# Nanobody substitutions against a DUF4314 domain-containing protein

The target was a DUF4314 domain-containing protein from Actinomycetes.

Target sequence: MTPGQRVRLIATSYPYTTLRPGVLGTVAFVDDLGTVHVDWDTGSNLGLIPGEDSWETLPTEKPEK

Starting nanobody, numbered sequentially along the chain: EVQLVESGGGLVQPGGSLRLSCAASGSTFGVIIMAWYRQAPGKGRELVAGIGFLGSTKYADSVKGRFTISRDNAKNTLYLQMNSLRPEDTAVYYCAFKVPTPGNERFVKYWGQGTLVTVSS

This is the structural model for those sequences.
């Protein structure tokens, strides 16, 4: 994961989240634990834990041949 | 507000074992990530091990196979079982907890004060 990548949330392990599946966000950084910090479009900054949370990456650039 | 207290450090011979504990007090709803870090004199802080909300683990290569991280969510307590200790494991060990705020879900990181582990013959 790199800063600026767009992601769509599939599922989070945090039971009290306000996020819904399908919400979009932008990767801010990946920390030393491997946590993917995301600036969600809803305003949340909830991080994603590889192996516990699910997301998909979206194309962040226009298509090129 | 969360406060973290480490315990279990001490002096041990090479090849020995220690078990570190980190107990949390205060409101700990939704502690998502717990980790152990260490810092030897004159060196930078390094990650030792981390554990996620569902128990996924990550270890520094230098400790894999020797150290085991675990957590007890009912007690909000973090553990580090250290086996086959070596002199290069000598450091102050710190626990860290990452807790999201309920409203905006920002991680707030809390650090303990540290517990000294000395491995020497």
């Amino acid at each position: 994961m790199t800063p600026g990548q767009r992601v769509r949330l599939i599922a989070t392990s945090y039971p009290y989240t306000t996020l819904r599946p399908g919400v979009l966000g932008t990767v801010a950084f990946v920390d030393d634990l491997g946590t993917v910090h995301v600036d969600w479009d809803t305003g949340s900054n909830l991080g994603l834990i590889p192996g516990e949370d699910s997301w998909e990456t979206l194309p962040t650039e226009k298509p090129e041949k | 507000e969360v406060q973290l207290v480490e315990s279990g450090g001490g002096l041990v011979q090479p090849g020995g074992s220690l078990r570190l504990s980190c107990a949390a007090s205060g409101s700990t709803f939704g502690v998502i990530i717990m980790a152990w870090y260490r810092q030897a004199p004159g060196k930078g802080r390094e990650l030792v091990a981390g554990i996620g909300f569902l128990g996924s683990t990550k270890y520094a290569d230098s400790v894999k196979g020797r150290f085991t991280i675990s957590r007890d969510n009912a007690k909000n307590t973090l553990y580090l079982q250290m086996n086959s200790l070596r002199p290069e494991d000598t450091a102050v060990y710190y626990c860290a907890f990452k807790v999201p705020t309920p409203g905006n879900e920002r991680f707030v990181k809390y650090w303990g004060q540290g517990t000294l582990v000395t491995v020497s013959s």

All structures and effects on binding reported here were computed, not measured.

## 1. G52P

Binder Gly52, in CDR2, lay at the edge of contact with target Ile49 and Glu52. In the computation, G52P appeared to compromise binding relative to the starting design, the first incumbent. The mutant could not be placed reliably on the target; proline may have restricted a backbone that needed more freedom.

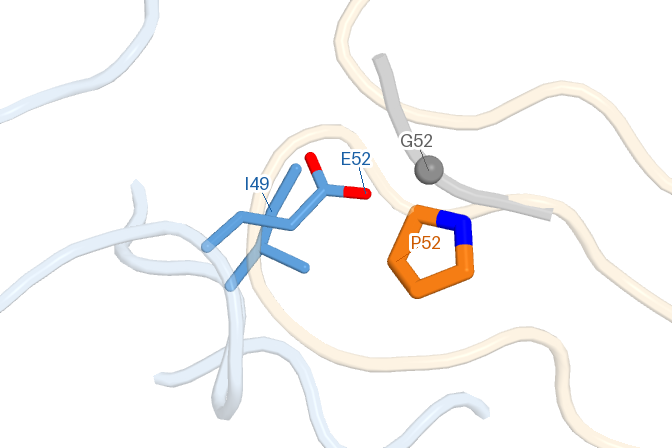
G52P overlaid on the earlier pose near target Ile49 and Glu52, with the old side chain gray, the new one orange and target residues blue. Dashes in these pictures mark polar contacts in a single prediction; the text counts only contacts that most of the models share.

## 2. L54D

Binder Leu54, in CDR2, rested against target Ser13 and Glu52 and hydrogen-bonded to the latter through its backbone. Predicted binding after L54D was weaker. No dependable pose emerged. Aspartate removed nonpolar surface and may also have been repelled by the target's glutamate.

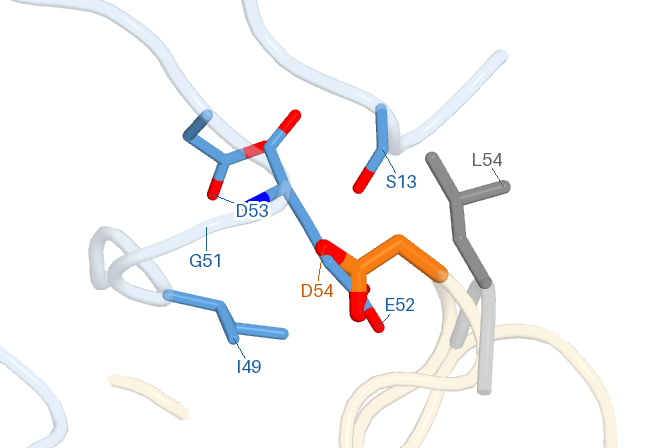
L54D overlaid on the earlier pose near target Ser13, Glu52 and Asp53.

## 3. I33E/K58H

Binder Ile33 (CDR1) contacted target Thr35 and Ile49, while Lys58 (CDR2) lay against target Leu33. Of the incumbent and the I33E/K58H mutant, the better predicted binder was the incumbent. The mutant's placement was uncertain. Glutamate seemed ill suited to a largely nonpolar site, but the substitutions were not tested separately.

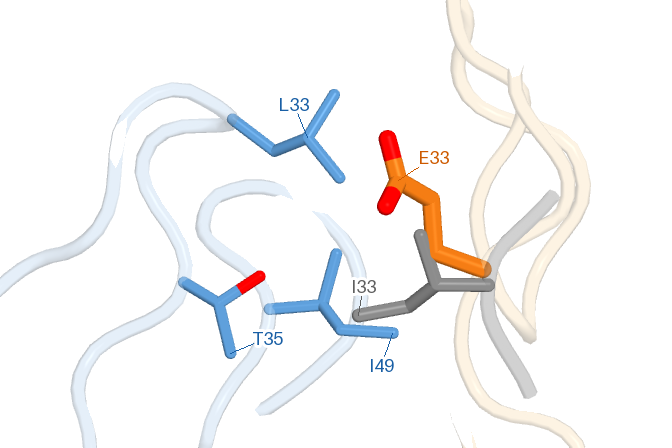
I33E overlaid on the earlier pose near target Leu33, Thr35 and Ile49.

## 4. L54N

This substitution again replaced the CDR2 leucine that met target Ser13 and Glu52. With L54N, modelled binding dropped, and the pose was unresolved. Since neutral asparagine fell short as aspartate had, the loss of leucine's nonpolar surface was a likelier shared cause than charge.

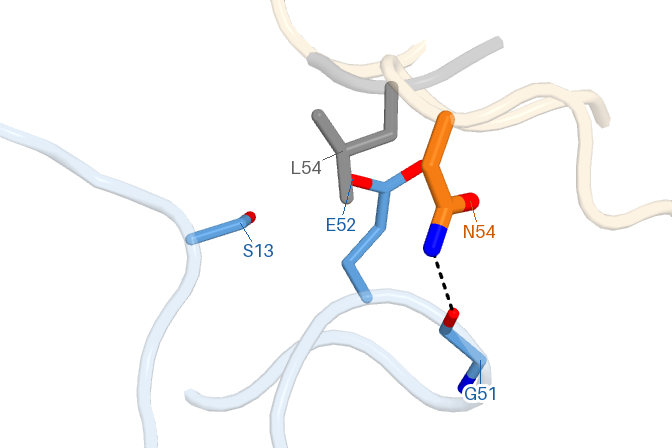
L54N with target Ser13, Gly51 and Glu52.

## 5. I32R/K98E

Binder Ile32 (CDR1) sat against target Tyr14 and Ile49, and Lys98 (CDR3) grazed target His37. Placed in the incumbent, I32R/K98E shifted predicted binding favorably, and both substitutions were carried forward.

Arg32 kept the isoleucine's contacts, reached target Leu46, hydrogen-bonded to Thr12 and the Gly47 backbone, and formed a salt bridge with Asp53. Its long aliphatic stem and charged tip seemed to suit this mixed surface. Glu98 lay near the like-charged target Asp31, although neither substitution's contribution was isolated.

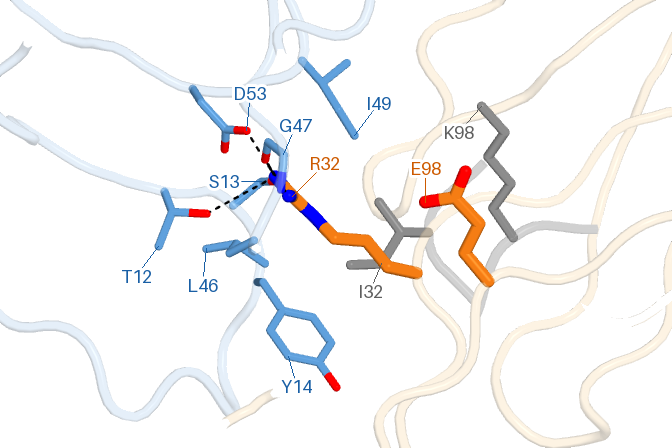
I32R/K98E with target Thr12, Tyr14, Leu46, Gly47, Ile49 and Asp53.

## 6. G52K

Binder Gly52 still had only marginal contact with target Ile49 and Glu52. G52K was expected to lower affinity. Lys52 leaned on Ile49, but binder Arg32 exchanged its hydrogen bond to target Thr12 for one to Ser13 and left Leu46. Binder Gly30 also lost a backbone bond to target Tyr14. These CDR1 shifts may have outweighed the added contact.

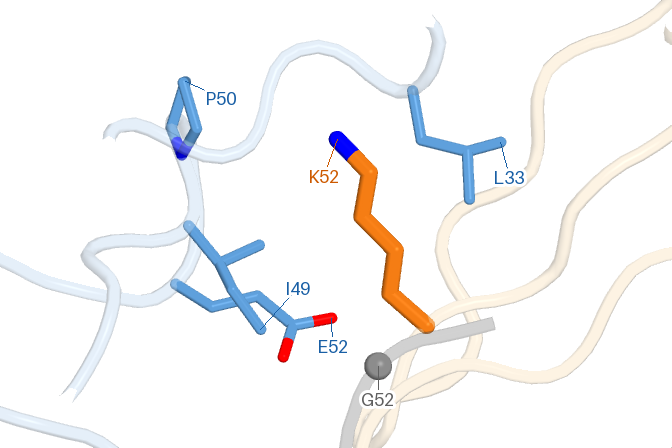
G52K with target Leu33, Ile49, Pro50 and Glu52.

## 7. G55L/R106E

Binder Gly55 (CDR2) made a backbone hydrogen bond to target Glu52. Arg106 (CDR3) bonded to the backbone of target Gly43 and contacted Asn45. In the model, G55L/R106E appeared to impair binding. Both new residues only brushed their former partners, and binder Glu105 lost target Thr17. Disturbance of either loop could have been responsible.

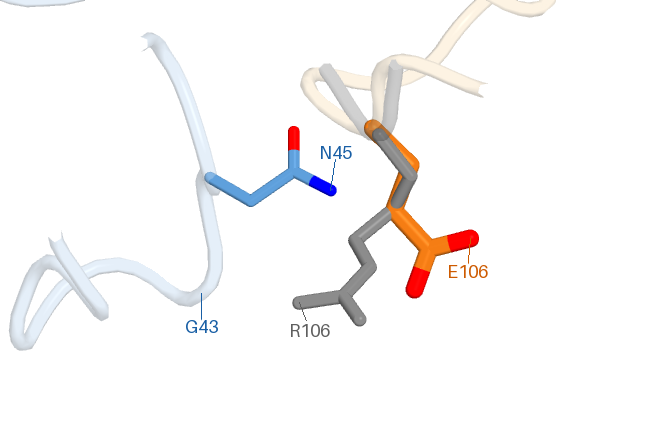
R106E with target Gly43 and Asn45.

## 8. F107P

Binder Phe107, in CDR3, contacted target Tyr14, Asn45 and Leu46, with a backbone hydrogen bond to Asn45. Computed binding after F107P was stronger, and the mutant became the incumbent.

Pro107 itself only skimmed target His37 and Asn45. However, binder Pro100 now settled against Tyr14 and Leu46, and binder Asn104 paired with Asn45 backbone to backbone. Proline probably acted by reshaping the loop, letting its neighbors take over the phenylalanine's role.

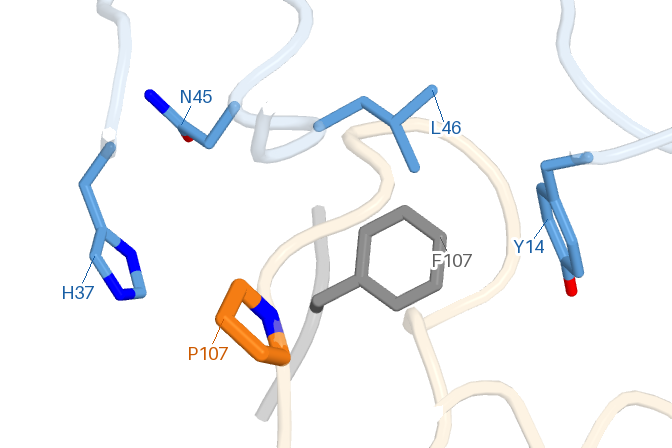
F107P with target Tyr14, His37, Asn45 and Leu46.

## 9. A35F

Binder Ala35, at the end of CDR1, made slight contact with target Leu33. Between the incumbent and the A35F mutant, the incumbent was by far the better predicted binder. Phe35 did engage Leu33, but the binder's framework Tyr37 lost its hydrogen bond and packing with target Asp32. The ring was probably too bulky for this site.

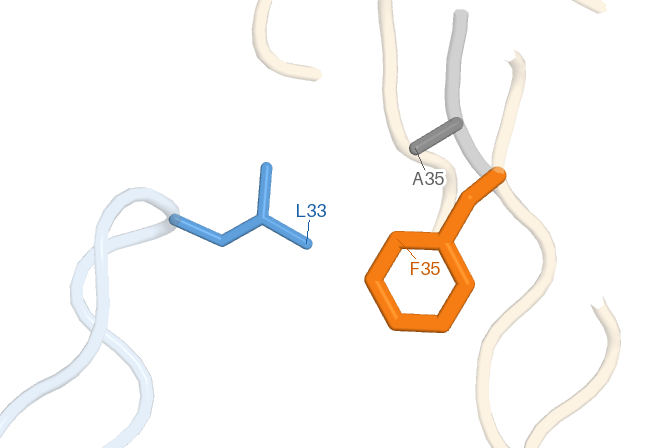
A35F with target Leu33.

## 10. P100A/E105Y

In the binder's CDR3, Pro100 lay against target Tyr14 and Leu46. Glu105 hydrogen-bonded to target Thr17, Thr18 and Ser44 and also touched Leu46. Given P100A/E105Y, predicted binding fell sharply. Ala100 retained Tyr14 and gained a backbone bond to it but lost Leu46, while Tyr105 merely grazed target Asn45. Either the reduced packing or the lost polar network could have accounted for the fall.

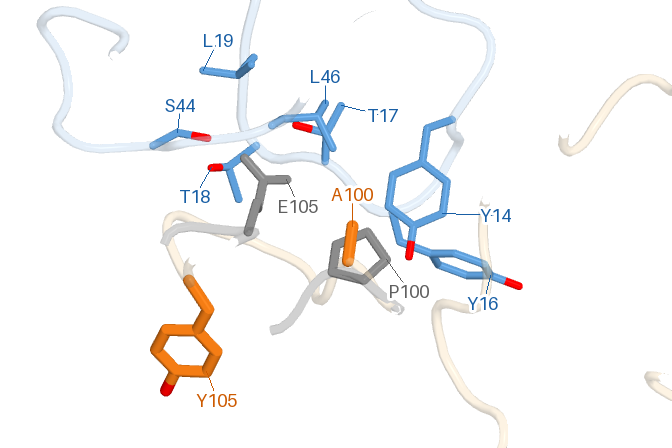
P100A/E105Y with target Tyr14, Thr17, Thr18, Ser44 and Leu46.

## 11. G103S/N104G

Binder Gly103 was just within reach of target Thr18, and its CDR3 neighbor Asn104 shared a backbone hydrogen bond with target Asn45. Introduced into the incumbent, G103S/N104G caused a large unfavorable shift in modelled binding. Neither new residue held a stable target contact. Moving the flexible glycine by one position may have changed the loop's preferred shape.

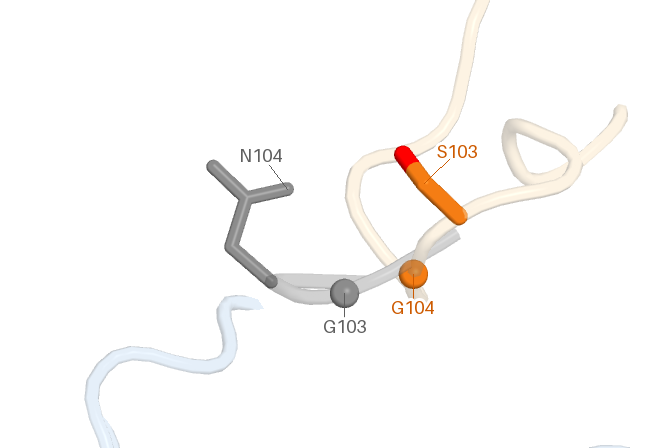
G103S/N104G, with the previous binder overlaid on the new pose and no target residue near enough to draw.

## 12. E105I

Here the CDR3 glutamate bonded to target Thr17, Thr18 and Ser44 was replaced on its own. E105I was expected to lower affinity greatly. Ile105 made only a backbone hydrogen bond to target Asn45, which binder Asn104 no longer held. A hydrocarbon side chain cannot accept hydrogen bonds, so this isolated change suggested that the carboxylate was an important anchor.

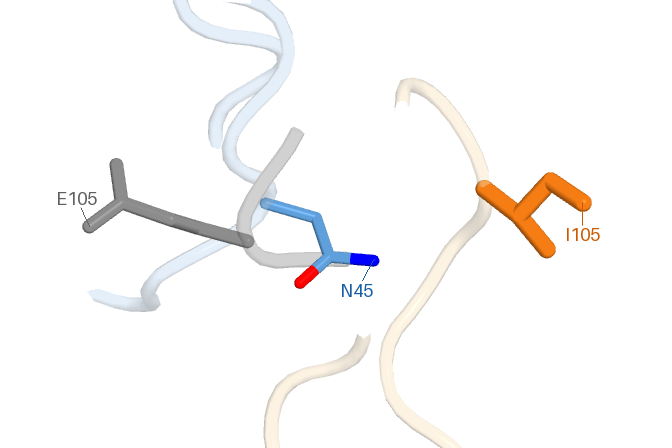
E105I near target Asn45, with the previous binder overlaid on the new pose.

## 13. R32N/E105Y

Binder Arg32 spanned the target site around Thr12, Tyr14 and Asp53, while Glu105 occupied the hydroxyl-rich site around Thr17. Computationally, R32N/E105Y appeared to compromise binding severely. Asn32, shorter and uncharged, kept only Tyr14, and Tyr105 made just a backbone bond to target Asn45. New bonds to Asn45 from binder Thr101 and Arg106 apparently could not offset the loss of both polar networks.

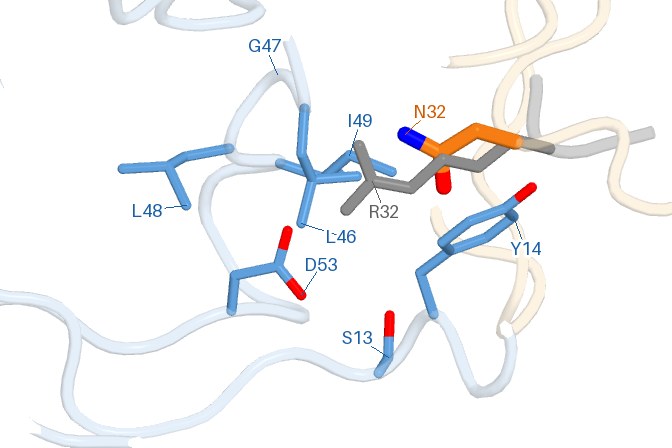
R32N with target Tyr14, Leu46, Gly47, Ile49 and Asp53.

## 14. N104D/E105M

Binder Asn104 paired with the backbone of target Asn45, and Glu105 engaged target Thr17, Thr18 and Ser44. Predicted binding after N104D/E105M was much weaker. Asp104 took over much of the glutamate's network and reached the backbone of target Leu19, while Met105 rested on target Gly43. These ample contacts did not explain the outcome, though moving the carboxylate along the loop may have imposed strain.

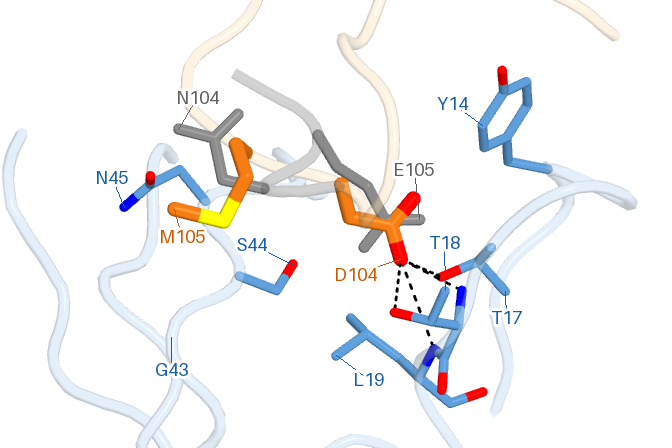
N104D/E105M with target Thr17, Thr18, Leu19, Gly43, Ser44 and Asn45.

## 15. P100G

Binder Pro100 presented its ring to target Tyr14 and Leu46. Of the incumbent and the P100G mutant, the model strongly preferred the incumbent as a binder. Gly100 scarcely reached Tyr14, and binder Glu105 lost target Thr17 and the Thr18 backbone. Proline therefore seemed to supply both nonpolar contact and the rigidity that positioned CDR3.

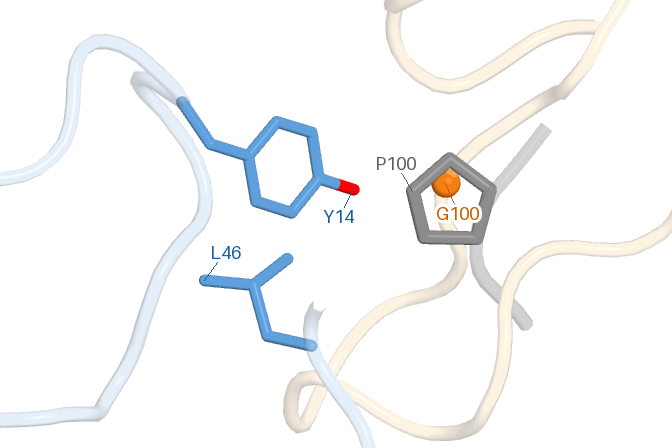
P100G with target Tyr14 and Leu46.

## 16. R106N

Binder Arg106, in CDR3, lay against target Asn45 and hydrogen-bonded to it. With R106N, predicted binding stayed about level, and the incumbent was retained. Asn106 made only glancing contact with Asn45, implying that the arginine's interactions there contributed little.

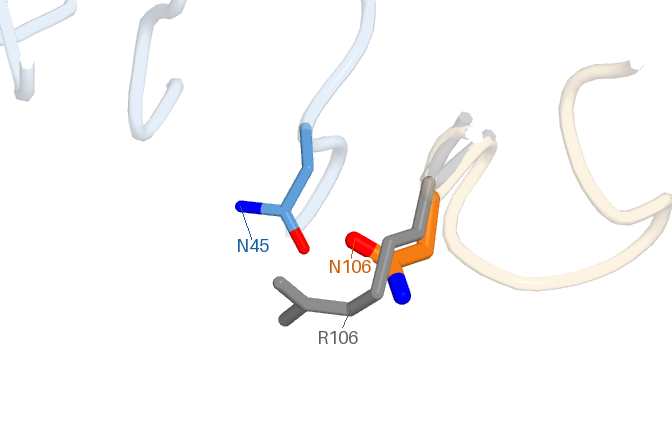
R106N with target Asn45.

## 17. P100K

This substitution again replaced the CDR3 proline beside target Tyr14 and Leu46. In the incumbent, P100K shifted computed binding very unfavorably. Lys100 kept Tyr14 and bonded to the backbone of target Tyr16 but lost Leu46. Binder Asn104 and Arg32 also lost bonds to target Asn45 and Thr12, respectively. Like alanine and glycine, lysine seemed unable to reproduce proline's compact fit and backbone constraint.

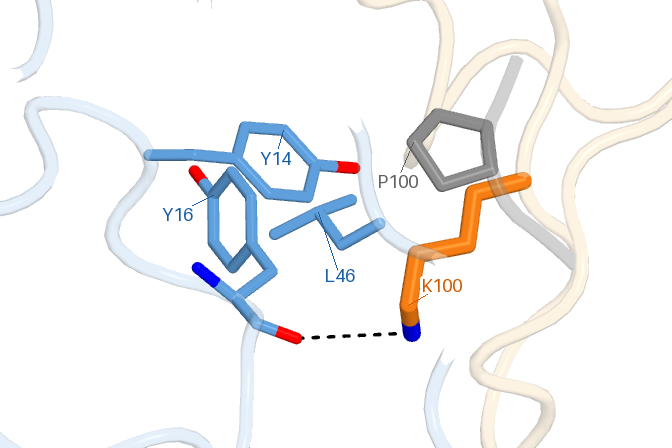
P100K with target Tyr14, Tyr16 and Leu46.

## 18. G52K

Binder Gly52, still only skirting target Ile49 and Glu52, was changed to lysine in an incumbent that now carried F107P. G52K was expected to raise affinity and was carried forward.

Lys52 lay along both target residues and hydrogen-bonded to the backbone of Pro50. Binder Arg32 gained a bond to target Ser13, this time keeping Thr12. The backgrounds of mutants 6 and 18 differed only by F107P, so the reshaped CDR3 may have allowed a pose that accommodated lysine.

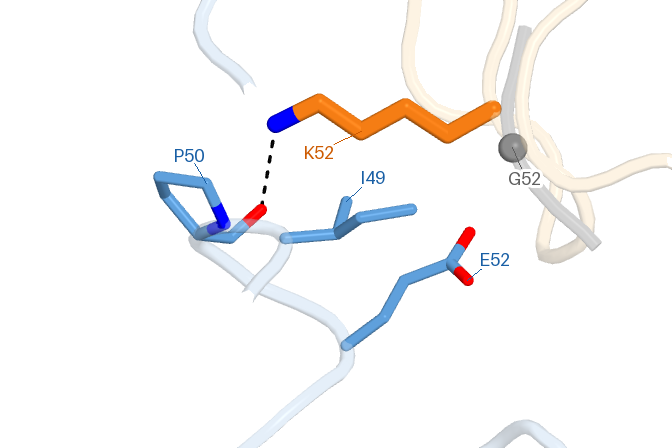
G52K with target Ile49, Pro50 and Glu52.

## 19. F29S/K109R

Binder Phe29 (CDR1) had no persistent target contact, while Lys109 (CDR3) formed a salt bridge with target Asp32 and touched Leu33. In the computation, F29S/K109R appeared to boost binding, and both substitutions were kept. Ser29 only brushed target Tyr16, whereas Arg109 retained Leu33 and bridged to both Asp31 and Asp32. Its broad guanidinium group plausibly suited the paired aspartates, although it was never tested alone.

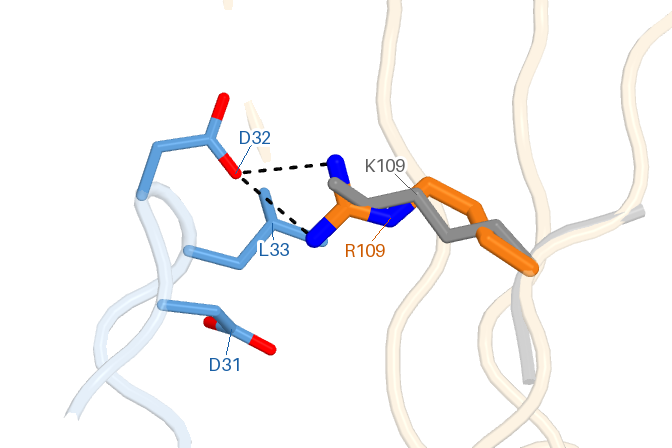
K109R with target Asp31, Asp32 and Leu33.

## Final design and target preferences

The best design overall carried F29S/I32R/G52K/K98E/F107P/K109R. It had a confidently modelled interface and was predicted to bind far better than the starting nanobody.

Final sequence: EVQLVESGGGLVQPGGSLRLSCAASGSTSGVRIMAWYRQAPGKGRELVAGIKFLGSTKYADSVKGRFTISRDNAKNTLYLQMNSLRPEDTAVYYCAFEVPTPGNERPVRYWGQGTLVTVSS

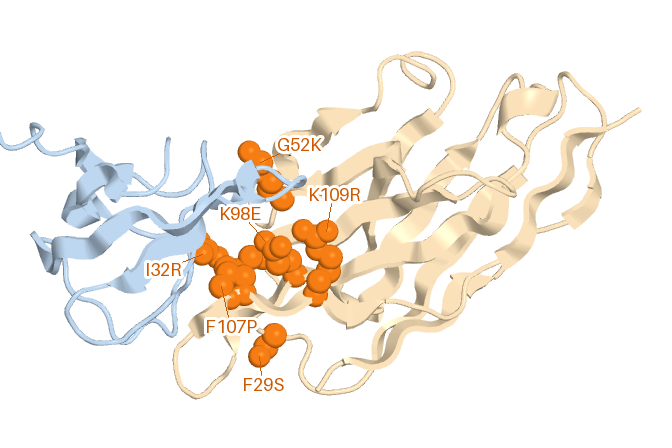
The final complex, with the target pale blue, the binder pale orange and side chains differing from the start shown as orange spheres.

The predictions favored a CDR3 with glutamate at binder position 105, facing target Thr17, Thr18 and Ser44, and proline at 100, against target Tyr14 and Leu46. Proline at 107 appeared to support this arrangement, while position 106 tolerated asparagine.

Long, basic side chains were favored near the target's acidic residues: binder Arg32 at Asp53, Arg109 at Asp31 and Asp32, and Lys52 beside Glu52. The arginines were each introduced alongside another substitution, and the lysine helped only once Pro107 was present. Binder Ile33 and Leu54 supplied nonpolar contact, and framework Tyr37 bonded to target Asp32.

The predictions disfavored a bulky ring at binder position 35, proline at 52, short polar residues at 54, and rearranging the Gly103–Asn104 pair. Every mutant that replaced Pro100 or Glu105 was predicted to bind far more weakly, even when new contacts formed nearby.